User: The target is a helix-turn-helix protein from Saccharothrix.

Target sequence: MNPQPTLQARLLGHELRRIREASGLTVAEVAAHTGQSPSDVQRLEDGVTDAPEPEPTLWCRWDTTATSVINVLCRLADHIDIYAPLGIHPAHEHLDPDRCTAYVLTGTTIDRTDVTIRHITHVAHPGADRPLTRFTLPNGPAVVLYPYLHGAQFTEEPAHLTSAYTLFELLSDTATPVDER

Starting minibinder: MRSEIIKMLVDYVKLLKSLKDDPNSPILKRVFIFAMALLQYVRKNGDDDDDDDEELIEEIKSLLKEEDDD

Advisor: Every structure and effect on binding here is a computed prediction, not a measurement.

User: Would you expect L to W at position 19, R to K at 30, I to S at 33 and F to L at 34 to loosen the binder's hold?

Advisor: No, the predicted hold is about the same, so the starting design stays. In the binder's loop, W19 keeps leucine's neighbours but loses a backbone hydrogen bond to target Q8. On helix 2, L34 trades target V30 for T34, Q36 and L44.

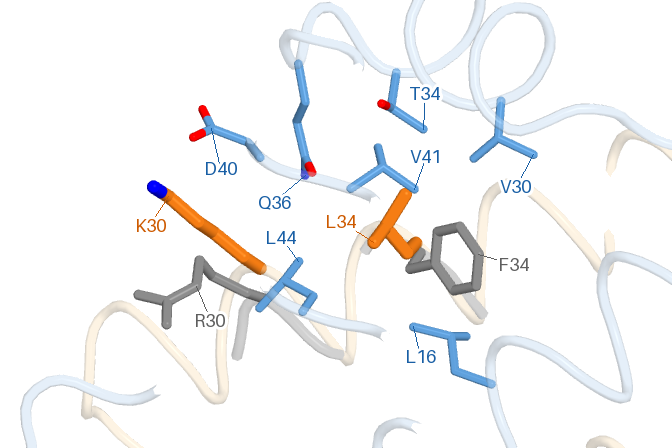
F to L at 34 and R to K at 30, old side chains gray and new orange, with target L16, V41 and L44 in blue. Throughout, dashed lines are the polar contacts of just the one model drawn; the text follows the consensus of the predictions, so the two can differ.

User: Weaker or stronger: I to V at position 5, S to E at 18, L to M at 19 and L to G at 28?

Advisor: Weaker, by prediction. The original binder S18 hydrogen-bonds to target T65, and I5 meets target A22 and S23. The variant cannot be placed reliably, so the cause is unclear.

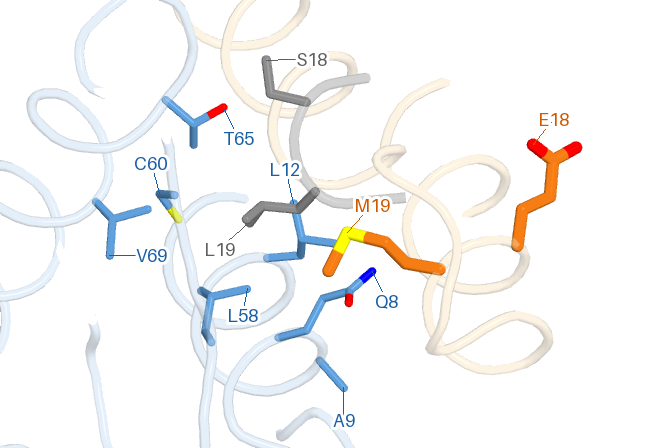
L to M at 19 and S to E at 18, overlaid on the earlier pose, near target Q8, L12 and T65.

User: Is a design with I to Y at position 27, R to K at 30, F to Y at 34 and Y to H at 41 worth pursuing?

Advisor: Yes, it is predicted to bind better and becomes the running best. Binder Y34 keeps phenylalanine's hydrophobic contacts and adds hydrogen bonds to target R20 and E45. Binder Y27 and H41 bond to the target backbone at A9 and S23, respectively. These bonds may help, though no mutation is isolated.

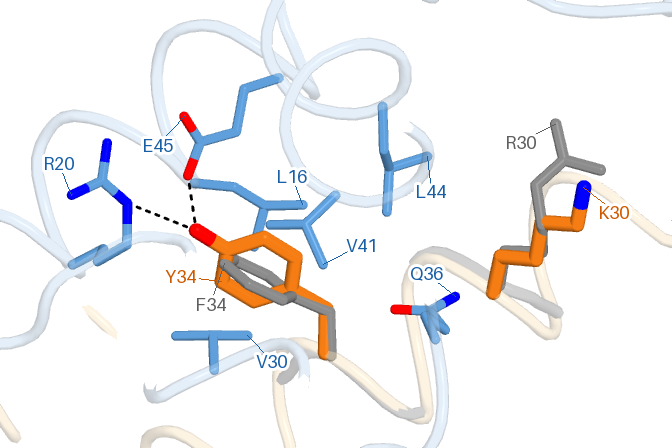
F to Y at 34 and R to K at 30, with target R20, L44 and E45.

User: I'm considering ordering I to K at position 5. Does it bind better or worse than the running best?

Advisor: Worse; predicted binding drops. On helix 1, isoleucine rests against target A22 and S23, while lysine keeps only S23. A charge probably suits this small, uncharged patch poorly.

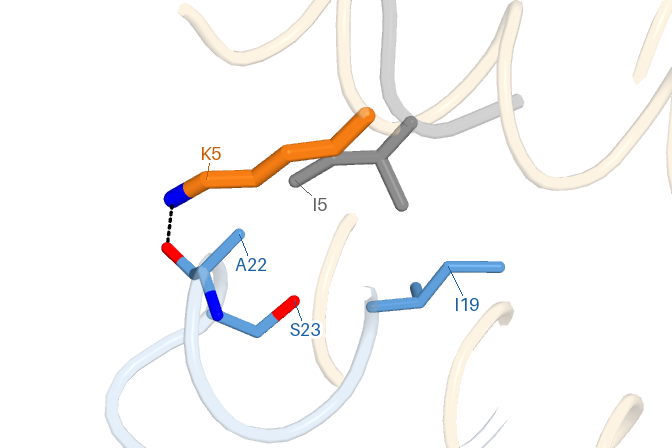
I to K at 5, beside target A22 and S23.

User: Would K to R at position 20 and K to R at 30 loosen the hold?

Advisor: No, the modelled hold is essentially unchanged, and neither is kept. Both preserve the charge. Binder R20 has no lasting contact, and R30 meets target L44 as lysine does.

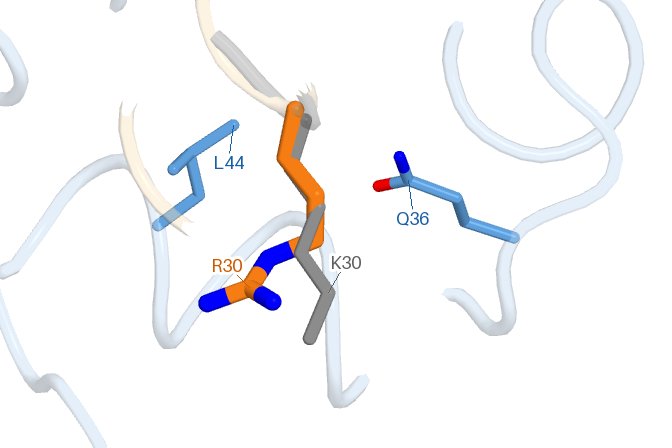
K to R at 30, near target Q36 and L44.

User: Weaker or stronger: Q to Y at position 40 with V to F at 42?

Advisor: Weaker, in the prediction. Binder V42 only grazes target S23, and neither new ring settles against the target, so the contacts don't explain the drop.

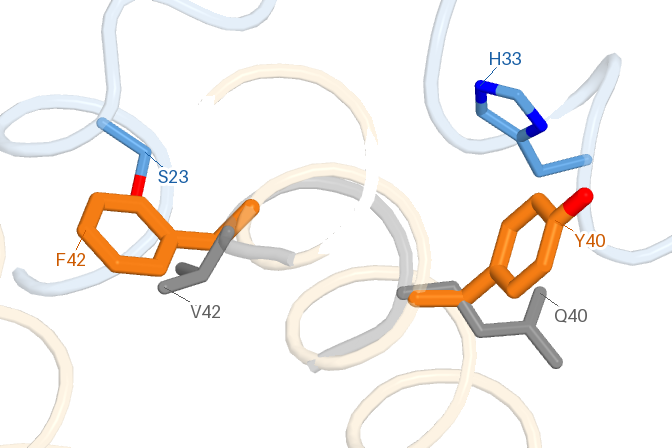
Q to Y at 40 and V to F at 42, with target S23 and H33.

User: Is A to I at position 35 worth pursuing?

Advisor: Yes, computed binding improves, making this the running best. Both side chains merely brush target L16, and binder Y27 loses its bond to target A9. The contacts offer no explanation, though isoleucine might pack the binder's own helices better.

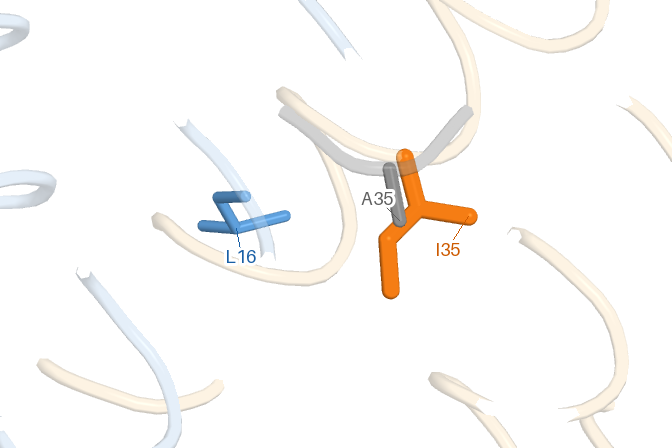
A to I at 35, beside target L16.

User: Before I order L to F at position 19, does it bind better or worse?

Advisor: Neither, it is predicted to be about the same, so leucine stays. The ring adds packing against target Q8 and V69 but loses the backbone bond to Q8, perhaps an even trade.

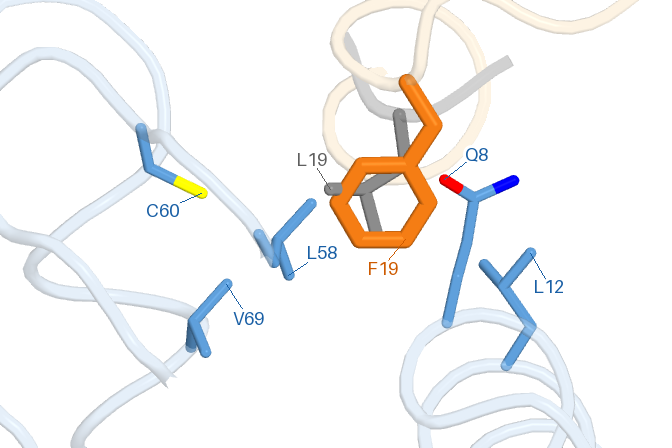
L to F at 19, among target Q8, L12, L58 and V69.

User: Would you expect Y to F at position 27 and L to P at 38 to loosen the hold?

Advisor: Yes, the predicted hold loosens. Binder F27 swaps target A9 for T49, and P38 swaps target R20 for L25. Binder Y34 also loses its bond to target R20. Proline may distort helix 2, but its effect isn't isolated.

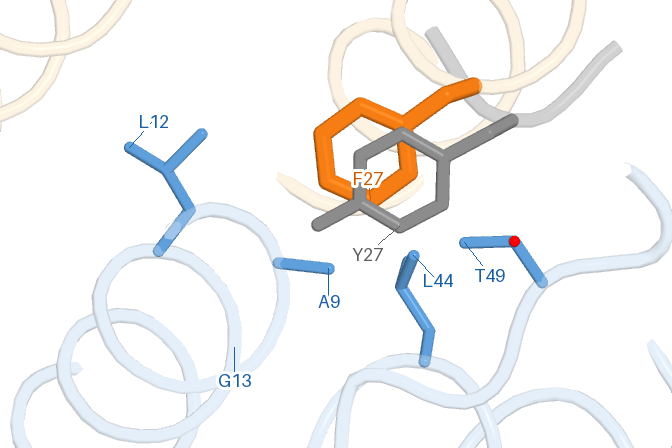
Y to F at 27, near target A9, L44 and T49.

User: Weaker or stronger: M to V at position 8, L to I at 15, L to W at 38 and H to F at 41?

Advisor: Far weaker, by prediction, with no dependable bound arrangement. In the running best, binder M8 and L38 both touch target I19. Valine may fall short and tryptophan may crowd it, but any of the mutations could contribute.

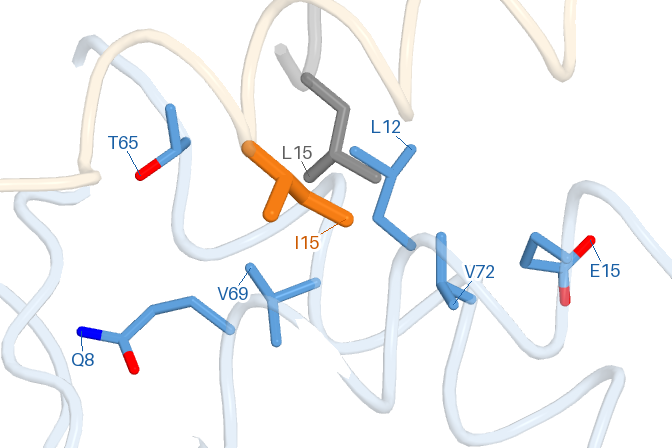
L to I at 15, near target L12 and V69.

User: Is Y to A at position 12 worth pursuing?

Advisor: Yes, it is expected to bind better and becomes the running best. Tyrosine lies against target L12, E15, L16 and I19, which alanine hardly reaches. However, binder D11 gains a hydrogen bond to target S68, despite nearing the like-charged E15. Removing the ring may let helix 1 settle differently.

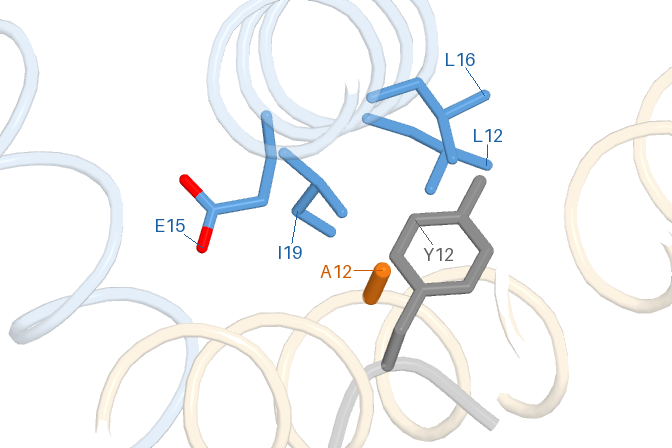
Y to A at 12, facing target L12, E15, L16 and I19.

User: I might order M to W at position 8. Better or worse than the running best?

Advisor: Neither; predicted binding is similar, so methionine stays. Tryptophan keeps target R18, I19 and R75 but loses E15. The extra bulk seems tolerated without helping.

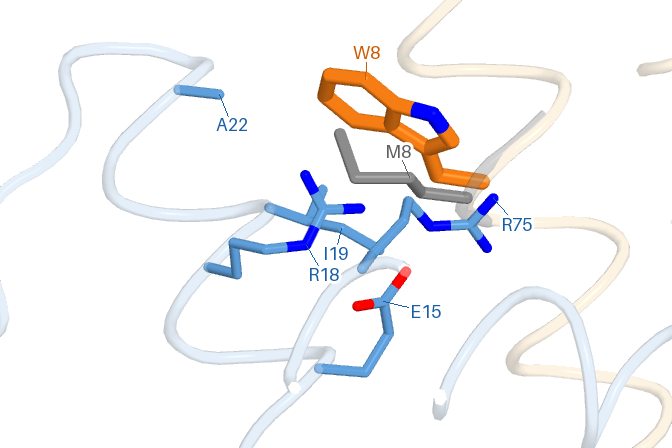
M to W at 8, near target R18, I19 and R75.

User: Would K to P at position 14 and Y to F at 27 loosen the hold?

Advisor: Yes, the modelled hold loosens greatly. Binder F27 keeps target L44 and T49, and P14 still touches target S68, but binder D11 loses its bond to that serine. Proline, lacking a backbone hydrogen-bond donor, plausibly disrupts helix 1. Both proline designs also carry F27, however, so it may share the blame.

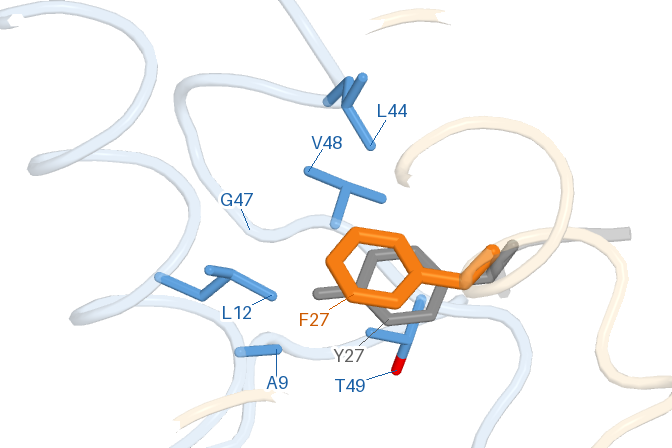
Y to F at 27, with target A9, L44, G47 and T49.

User: Weaker or stronger: L to F at position 19 with A to V at 37?

Advisor: Stronger, by prediction, and both join the running best. Binder F19 reaches beyond target Q8 to A9 and L12, while V37 sits against target H33 and T34, which alanine only skims. Both plausibly fill space. F19 alone makes little difference in the earlier design, but that binder still has Y12, so valine cannot take sole credit.

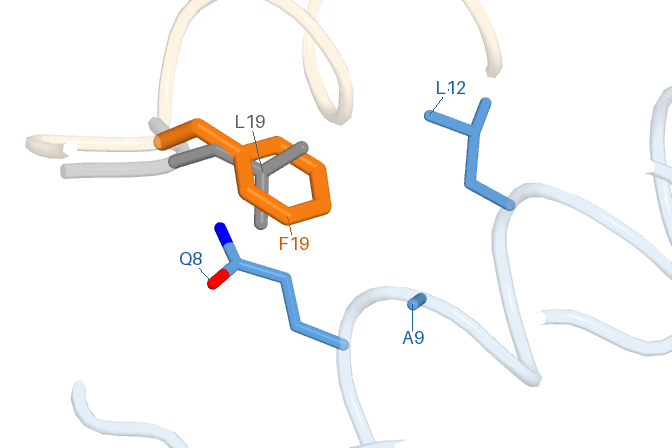
L to F at 19, beside target Q8, A9 and L12.

User: Is D to G at position 11, Y to M at 27, Y to R at 34 and I to L at 35 worth pursuing?

Advisor: No, predicted binding is far worse, and its placement is uncertain. Glycine removes binder D11's links to target S68 and R75, and arginine replaces the ring lying on target L16, V30 and V41. Either loss could matter, as could the other mutations.

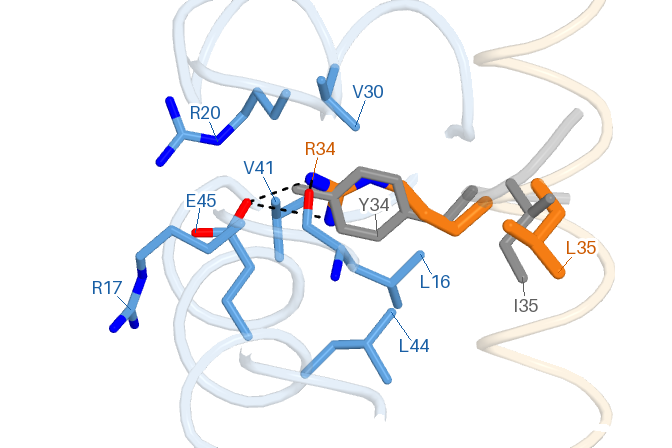
Y to R at 34 and I to L at 35, near target L16, V41 and E45.

User: Which design is best overall, and what does this target want?

Advisor: The design that adds F19 and V37, predicted to bind far better than the start: MRSEIIKMLVDAVKLLKSFKDDPNSPYLKKVFIYIMVLLQHVRKNGDDDDDDDEELIEEIKSLLKEEDDD

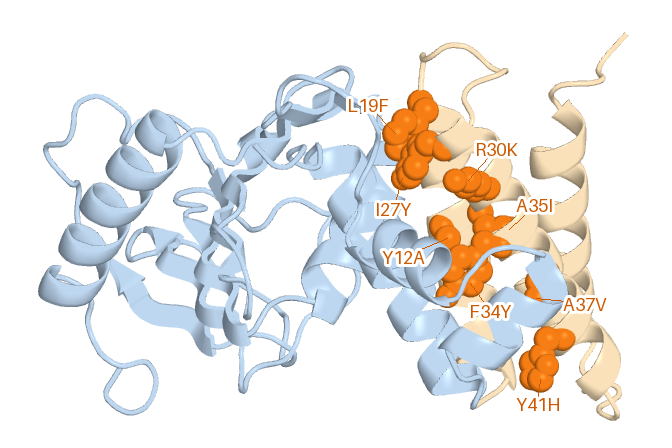
The final complex, target pale blue and binder pale orange, with changed side chains as orange spheres.

The predictions favor hydrophobic packing edged with hydrogen bonds. On binder helix 2, that means tyrosine at 34, covering target L16, V30 and V41 while bonding to E45, and aliphatic side chains at 35, 37 and 38. Flanking them, binder Y27 meets target L44 and T49, and H41 bonds to the backbone of target S23.

On helix 1 and the loop, they favor nonpolar residues at 5, 8 and 9 around target I19 and A22, and at 15 and 19 against target L12. Binder position 12 does better with alanine than tyrosine, and aspartate at 11 supplies a salt bridge to target R75.

They argue against lysine at binder position 5 and, less certainly because those mutations come in groups, against helical prolines, paired aromatics at 40 and 42, and arginine at 34.